Side-chain substitutions in a minibinder against a lipocalin-like protein

The target was a lipocalin-like domain-containing protein from Flavobacteriaceae.

Target sequence: MKHFAIFKKISLLVLFITTFSTFSQENNTDLQLLIGEWKLDMSPQDKTDSNFAMMRIDKINSKTVHGTFYREGVKIQEGRINTQLDVVYVSLISGDNSGSYNTSFYYKNGKLYGSTHAVDRGFLAVWIAEKTK

Starting binder sequence: ETKLEKVERLIKRIEEHSNLEADEPDFRTQWRFERIMHVVVILLDEAQASGNEEQIKRAKEFIEALQAASAVREKLNISKALLEFVKEVDAEDQ

In silico complex, binder last:
Amino acid sequence: MKHFAIFKKISLLVLFITTFSTFSQENNTDLQLLIGEWKLDMSPQDKTDSNFAMMRIDKINSKTVHGTFYREGVKIQEGRINTQLDVVYVSLISGDNSGSYNTSFYYKNGKLYGSTHAVDRGFLAVWIAEKTK
Amino acid sequence: ETKLEKVERLIKRIEEHSNLEADEPDFRTQWRFERIMHVVVILLDEAQASGNEEQIKRAKEFIEALQAASAVREKLNISKALLEFVKEVDAEDQ
């Protein structure tokens, strides 16, 4: 009689653990949400002097990001992804005739929150981006 | 908004809201100069696309001058000279 009660408890514990493991894997598909066009608000606290930029993400996998940053014709030279904290973080390098730009951002609730360092001019911009479809 | 209108507006905002005698701009003033820099980068891209060697040379000179200057008054004077260059480019595009 007591061996059946112990077996039932072990079976319930295994089922509980299995259920948790299933729910933990949904984050692997979130990278596709980054594909598309993003409108960057480069002065989010100053609505009287608005400044917008565009980023296009054309291709993404678990390690790399490809597309354009700031405006059409400025290619992402190198883009990297890290999801170790269960958040999609991206770092990318781009540049134009005014110098090199280092950008990093993370994804949260349908938006990107980022910063861009204009390396050769010592300027740091912060921005929020929304997808334009 | 045209390049001319944008540069004019940014110059006006700098004149109205910045310490013109400062040895370096504050954050808002610096951000306005960064936006002026963006206009010059676009002018250089367009000059390169059309093969206009004089415009290429002058746009590069403006980029270098804006990057080299630190004092607000100096950056503003360069931006005003840039405004005249934009007018010249617009006149040539007829």

All structures and binding effects described here were predicted by computation, not measured.

The first candidate carried Glu34→Phe in binder helix 2, where the glutamate had lain against target Arg121 and Phe123 and formed a salt bridge with the arginine. Judged against the starting design, the initial incumbent, its predicted hold was neither firmer nor looser. Phe34 contacted target Tyr101, Ala118 and Arg121, so new packing may have offset the lost charge pair. The substitution was not kept.

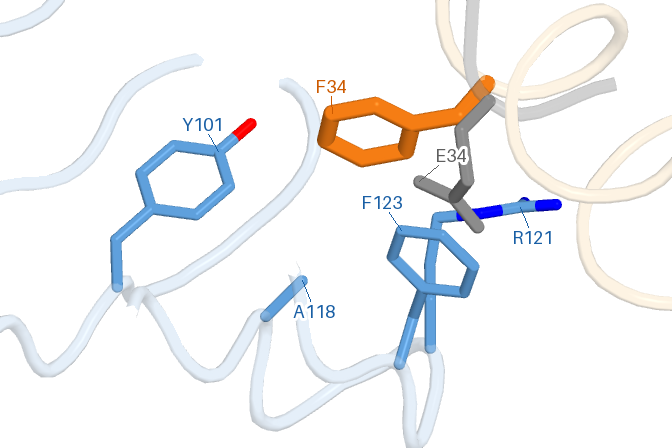
Glu34→Phe, with the old side chain in gray, the new in orange, and target Tyr101, Ala118, Arg121 and Phe123 in blue. In every panel, a dashed line is a polar contact in that particular model; the text follows the consensus of the predictions, so the two can differ.

Glu34→Tyr/Val41→Tyr/Gln67→Glu changed the same glutamate, a valine resting on target Asp96 and Ser98, and a helix 3 glutamine that touched target Arg121 and hydrogen-bonded to the Ser98 backbone. The prediction: a worse binder. No reliable bound arrangement emerged, and the loss could not be assigned to any one substitution.

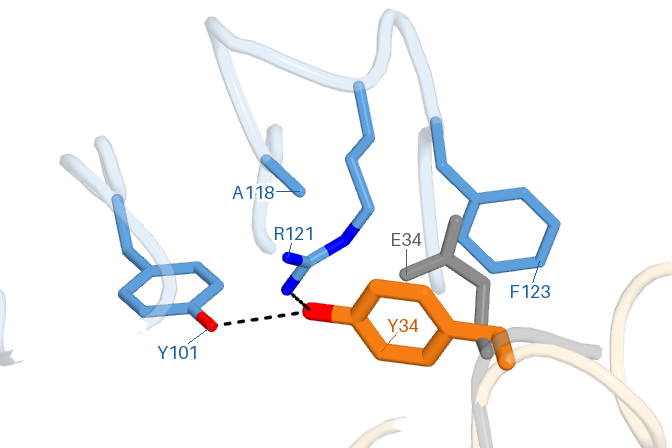
Glu34→Tyr beside target Tyr101, Ala118, Arg121 and Phe123.

In Leu10→Lys/Arg13→Ser/Phe27→Ser, the helix 1 leucine had made no lasting target contact, the nearby arginine had paired with target Asp49, and the helix 2 phenylalanine had touched target Phe123. In the model, this candidate seemed to bind less strongly than the incumbent. Its placement was uncertain, leaving lost contacts and a disturbed binder fold both possible.

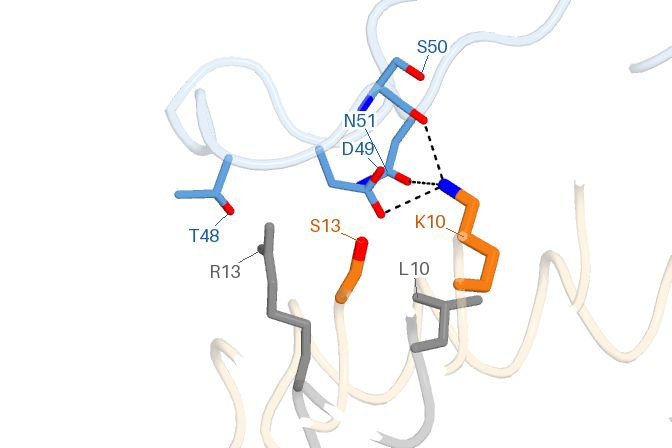
Leu10→Lys/Arg13→Ser near target Thr48, Asp49, Ser50 and Asn51.

Phe27→His altered only the ring that met target Phe123. Predicted engagement likely remained steady, and the incumbent stayed. His27 still lay against Phe123, suggesting that a smaller, more polar ring could serve here.

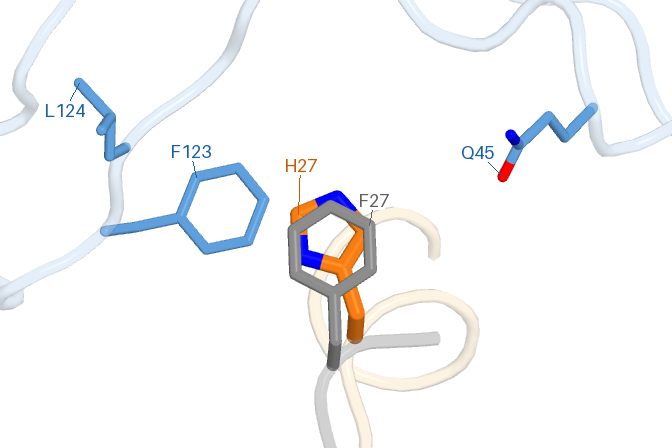
Phe27→His with target Gln45, Phe123 and Leu124.

Ile63→Val shortened a helix 3 residue that only grazed target Asn97. Carrying it, the binder was unchanged in computed binding, and isoleucine was retained. Val63 brushed target Asn97 and Ser98, probably too lightly for one carbon to matter.

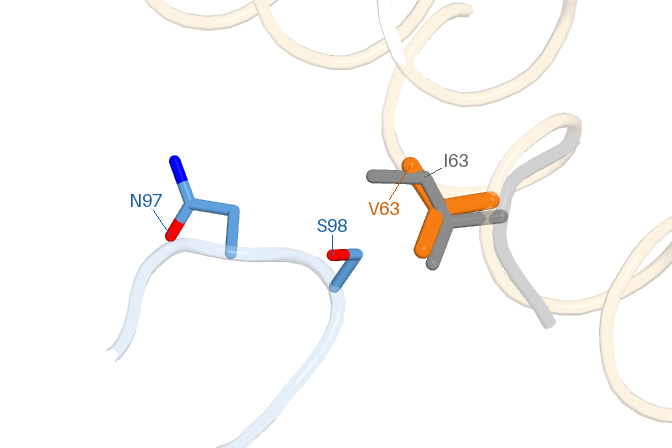
Ile63→Val beside target Asn97 and Ser98.

Met37→Asp/Gln48→Met replaced two helix 2 residues, the first packed against target Ser98 and the second hydrogen-bonded to target Asn97. Taken as a pair, the substitutions appeared to disfavor modelled binding. The complex could not be placed with confidence. Putting a charge at a packing site or removing a polar partner could each have been costly.

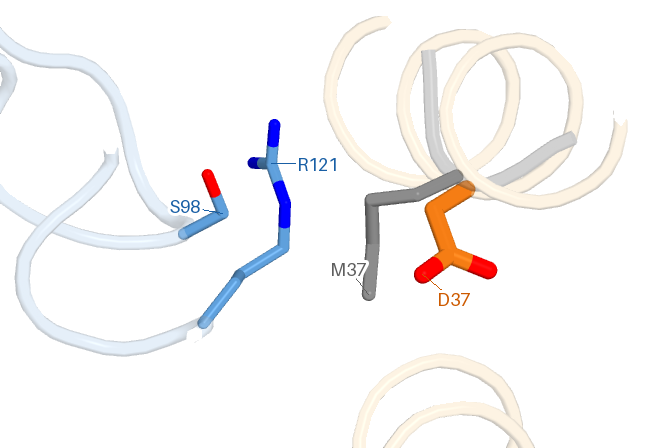
Met37→Asp near target Ser98 and Arg121.

Glu34→Arg reversed the charge on the residue paired with target Arg121. Judged against the incumbent, this candidate's predicted hold was far looser. No dependable structure resulted, but since uncharged phenylalanine had been tolerated, repulsion between the arginines was a likelier cause than the missing salt bridge alone.

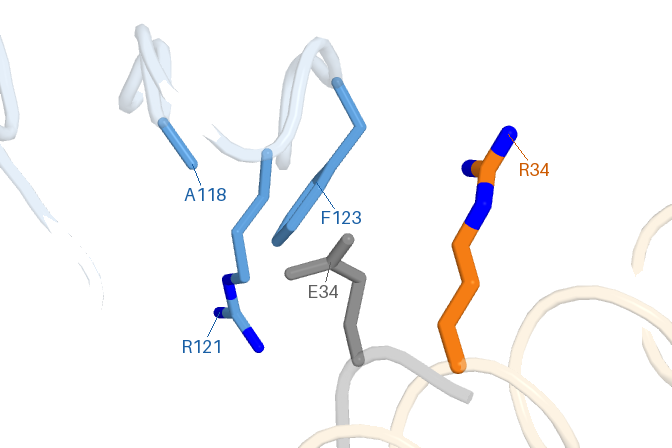
Glu34→Arg with target Ala118, Arg121 and Phe123.

Glu34→His/Asp45→Gly removed two acids from helix 2: the partner of target Arg121, and an aspartate that paired with target Arg71 and hydrogen-bonded to Asn97. The computed result: a much worse binder. Its bound geometry was unresolved. Both salt bridges were forfeited, and glycine may also have destabilized the helix.

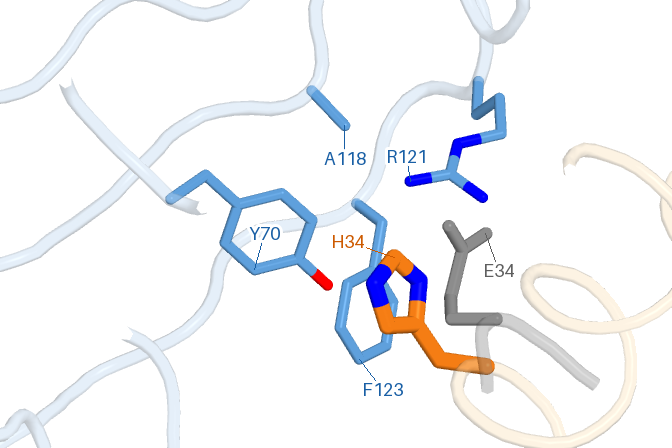
Glu34→His among target Tyr70, Ala118, Arg121 and Phe123.

Arg32→Lys/Met37→Leu exchanged a helix 2 arginine paired with target Asp49 and the methionine on target Ser98. This candidate seemed, by prediction, to bind more strongly than the incumbent, and replaced it. Lys32 had no persistent target contact, whereas Leu37 reached target Arg121 as well as Ser98. Better packing by the less flexible leucine was plausible, although neither substitution was tested alone.

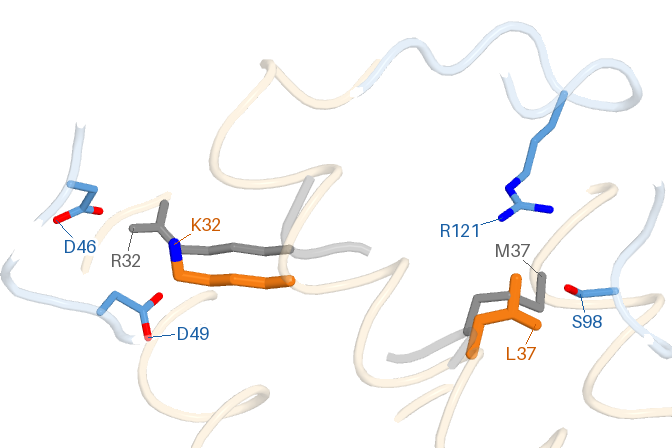
Arg32→Lys/Met37→Leu with target Asp46, Asp49, Ser98 and Arg121.

Gln30→Ile placed a branched hydrocarbon in helix 2, where glutamine had leaned on target Phe123. Modelled engagement likely faded. Ile30 still touched Phe123, and binder Ile42 gained contact with target Arg71, so the contacts did not explain the decline.

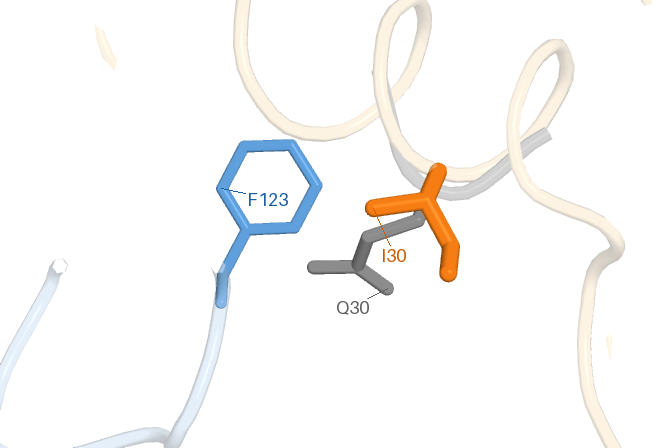
Gln30→Ile beside target Phe123.

Asp45→Leu exchanged the acid paired with target Arg71 for a nonpolar residue of similar shape. Carrying it, the binder was severely impaired in predicted binding relative to the incumbent. No trustworthy complex was obtained, but this single change suggested that the site beside Arg71 needed the carboxylate.

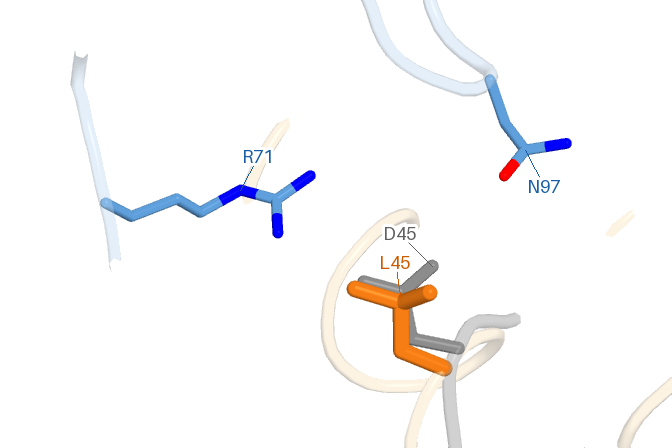
Asp45→Leu near target Arg71 and Asn97.

Trp31→Ser removed a large helix 2 ring that had contacted target Met42, Asn51, Phe123 and Ala125 and hydrogen-bonded to the Met42 backbone. Taken on its own, it appeared to favor computed binding, and this candidate became the incumbent. Ser31 hydrogen-bonded to target Asn51, while binder Ile42 settled against target Arg71. Despite its extensive contacts, the bulky ring may have kept the helix from seating well.

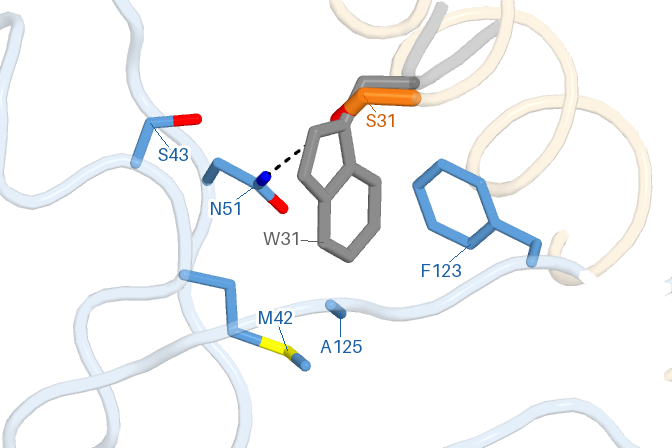
Trp31→Ser with target Met42, Ser43, Asn51, Phe123 and Ala125.

Glu34→Ser/His38→Asp replaced the partner of target Arg121 and, one helical turn along, a histidine that touched target Tyr70 and hydrogen-bonded to Tyr101. The predicted hold was neither firmer nor looser than that of the incumbent, which stayed. Ser34 hydrogen-bonded to Arg121, while Asp38 took over the salt bridge and hydrogen-bonded to Tyr70. The negative charge could apparently be supplied from either position.

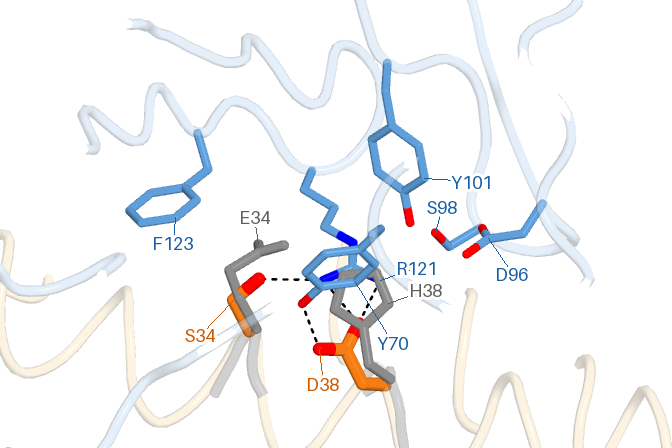
Glu34→Ser/His38→Asp among target Tyr70, Tyr101, Arg121 and Phe123.

Phe27→Asn/Glu34→Ser changed a ring that by now only skimmed target Gln45 and Phe123, together with the glutamate on target Arg121 and Phe123. The prediction: a far worse binder. Asn27 scarcely reached Phe123, and Ser34 made only a hydrogen bond to Arg121. With no Asp38, little seemed to replace the glutamate's charge and packing, although Asn27 may have shared the blame.

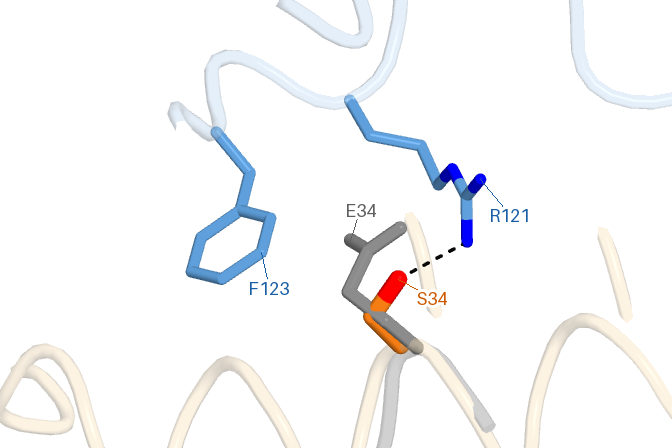
Glu34→Ser beside target Arg121 and Phe123.

Glu34→Asn/Arg35→Gln/Leu37→Met altered that glutamate, the leucine on target Ser98 and Arg121, and an arginine that paired with target Asp49 and hydrogen-bonded to Asn51 and the Ser50 backbone. In the model, the candidate seemed to bind much less strongly than the incumbent. Asn34 hydrogen-bonded to Arg121, Gln35 merely rested on Asn51, and Met37 touched only Ser98. Losing the arginine's polar network was one plausible cause.

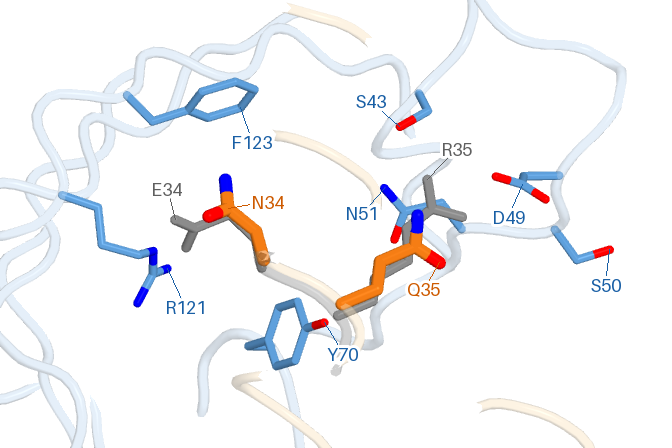
Glu34→Asn/Arg35→Gln with target Asp49, Ser50, Asn51 and Arg121.

Ser31→Tyr/Glu34→Asp enlarged the serine bonded to target Asn51 and shortened the acid lying on target Arg121 and Phe123. Predicted engagement likely faded sharply. Tyr31 recovered tryptophan-like contacts with target Met42, Phe123 and Ala125, while Asp34 kept the salt bridge but left Phe123. The result was consistent with a penalty for bulk at position 31, though the shorter acid could also have contributed.

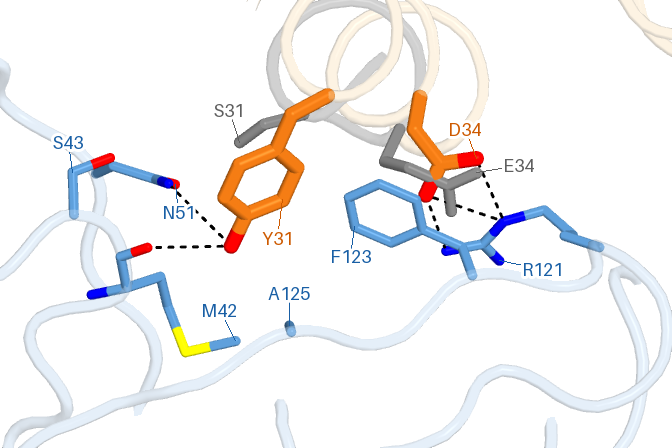
Ser31→Tyr/Glu34→Asp among target Met42, Asn51, Arg121, Phe123 and Ala125.

Phe27→Gln put a flexible amide in place of the ring that lightly touched target Gln45 and Phe123. Carrying it, the binder was unchanged in expected binding, and the incumbent stood. Gln27 lay against Phe123 and hydrogen-bonded to the backbone of target Leu124, a bond that perhaps only repaid the cost of displacing water.

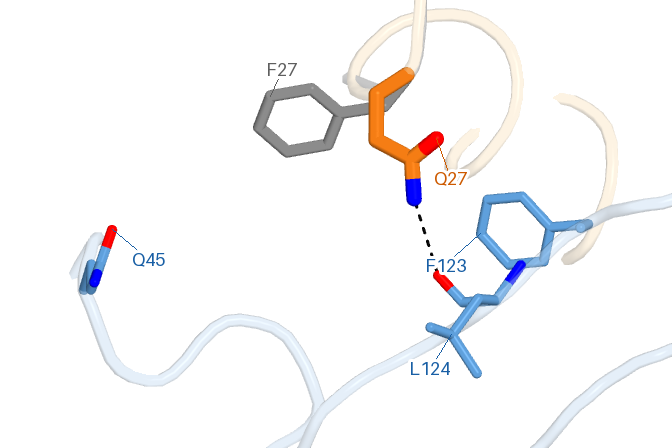
Phe27→Gln near target Gln45, Phe123 and Leu124.

Glu34→Asn removed the charge from the residue salt-bridged to target Arg121. Taken on its own, it appeared neutral for predicted binding and was not adopted. Asn34 both touched and hydrogen-bonded to Arg121, apparently an adequate exchange. The earlier loss with Glu34→Asn/Arg35→Gln/Leu37→Met therefore probably involved position 35, position 37 or both.

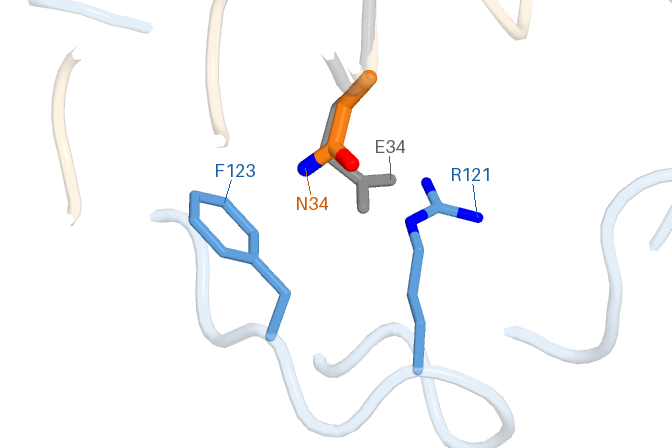
Glu34→Asn beside target Arg121 and Phe123.

Phe27→Gln/Glu34→Asn/His38→Asp replaced the ring near target Phe123, the glutamate paired with target Arg121, and the histidine against target Tyr70 and Tyr101. Judged against the incumbent, its predicted hold was firmer, and all three substitutions were kept. Gln27 rested on Phe123, Asn34 made a backbone hydrogen bond with Arg121, and Asp38 formed a salt bridge to Arg121 and a hydrogen bond to Tyr70. Because the first two substitutions had been neutral singly, the gain probably arose from Asp38 or from the combination. Asp38 was never tested alone, and had brought no net gain alongside Ser34.

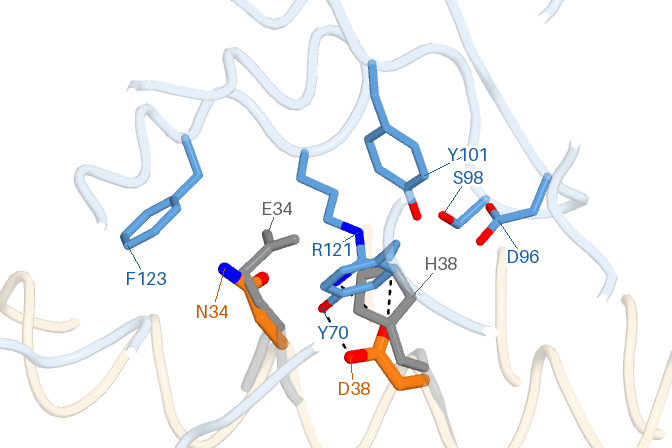
Glu34→Asn/His38→Asp with target Tyr70, Tyr101, Arg121 and Phe123.

This candidate was the best overall, with a confidently modelled interface and far better predicted binding than the starting design. It differed from the start by Phe27→Gln/Trp31→Ser/Arg32→Lys/Glu34→Asn/Met37→Leu/His38→Asp.

Final binder sequence: ETKLEKVERLIKRIEEHSNLEADEPDQRTQSKFNRILDVVVILLDEAQASGNEEQIKRAKEFIEALQAASAVREKLNISKALLEFVKEVDAEDQ

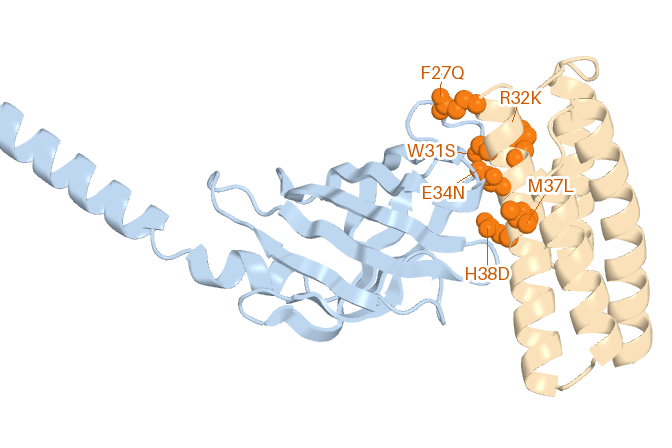
The final complex, with the target in pale blue, the binder in pale orange, and side chains that differ from the start as orange spheres.

The predictions favored a largely polar interface carried by binder helix 2, with charges matched to the target's: Arg35 to target Asp49, Asp38 to target Arg121, and Asp45 to target Arg71. Of these, Asp45 had the most direct support. They also favored a small polar residue at binder position 31 facing target Asn51, leucine at 37 (introduced with Lys32) against target Ser98 and Arg121, and glutamine over isoleucine at 30 against target Phe123. Position 34 suited asparagine when Asp38 supplied the charge, and position 27 accepted phenylalanine, histidine or glutamine. Binder Val41, Leu44, Gln48 and Gln67 completed the interface along target Asp96 to Ser98.

The predictions disfavored arginine at binder position 34, a nonpolar replacement for Asp45, and a bulky aromatic ring at 31. With less certainty, since other substitutions came with them, they also disfavored an acid at 37 and the loss of Arg35. Suitable size and well-placed charge appeared to matter more to this target than the sheer extent of contact.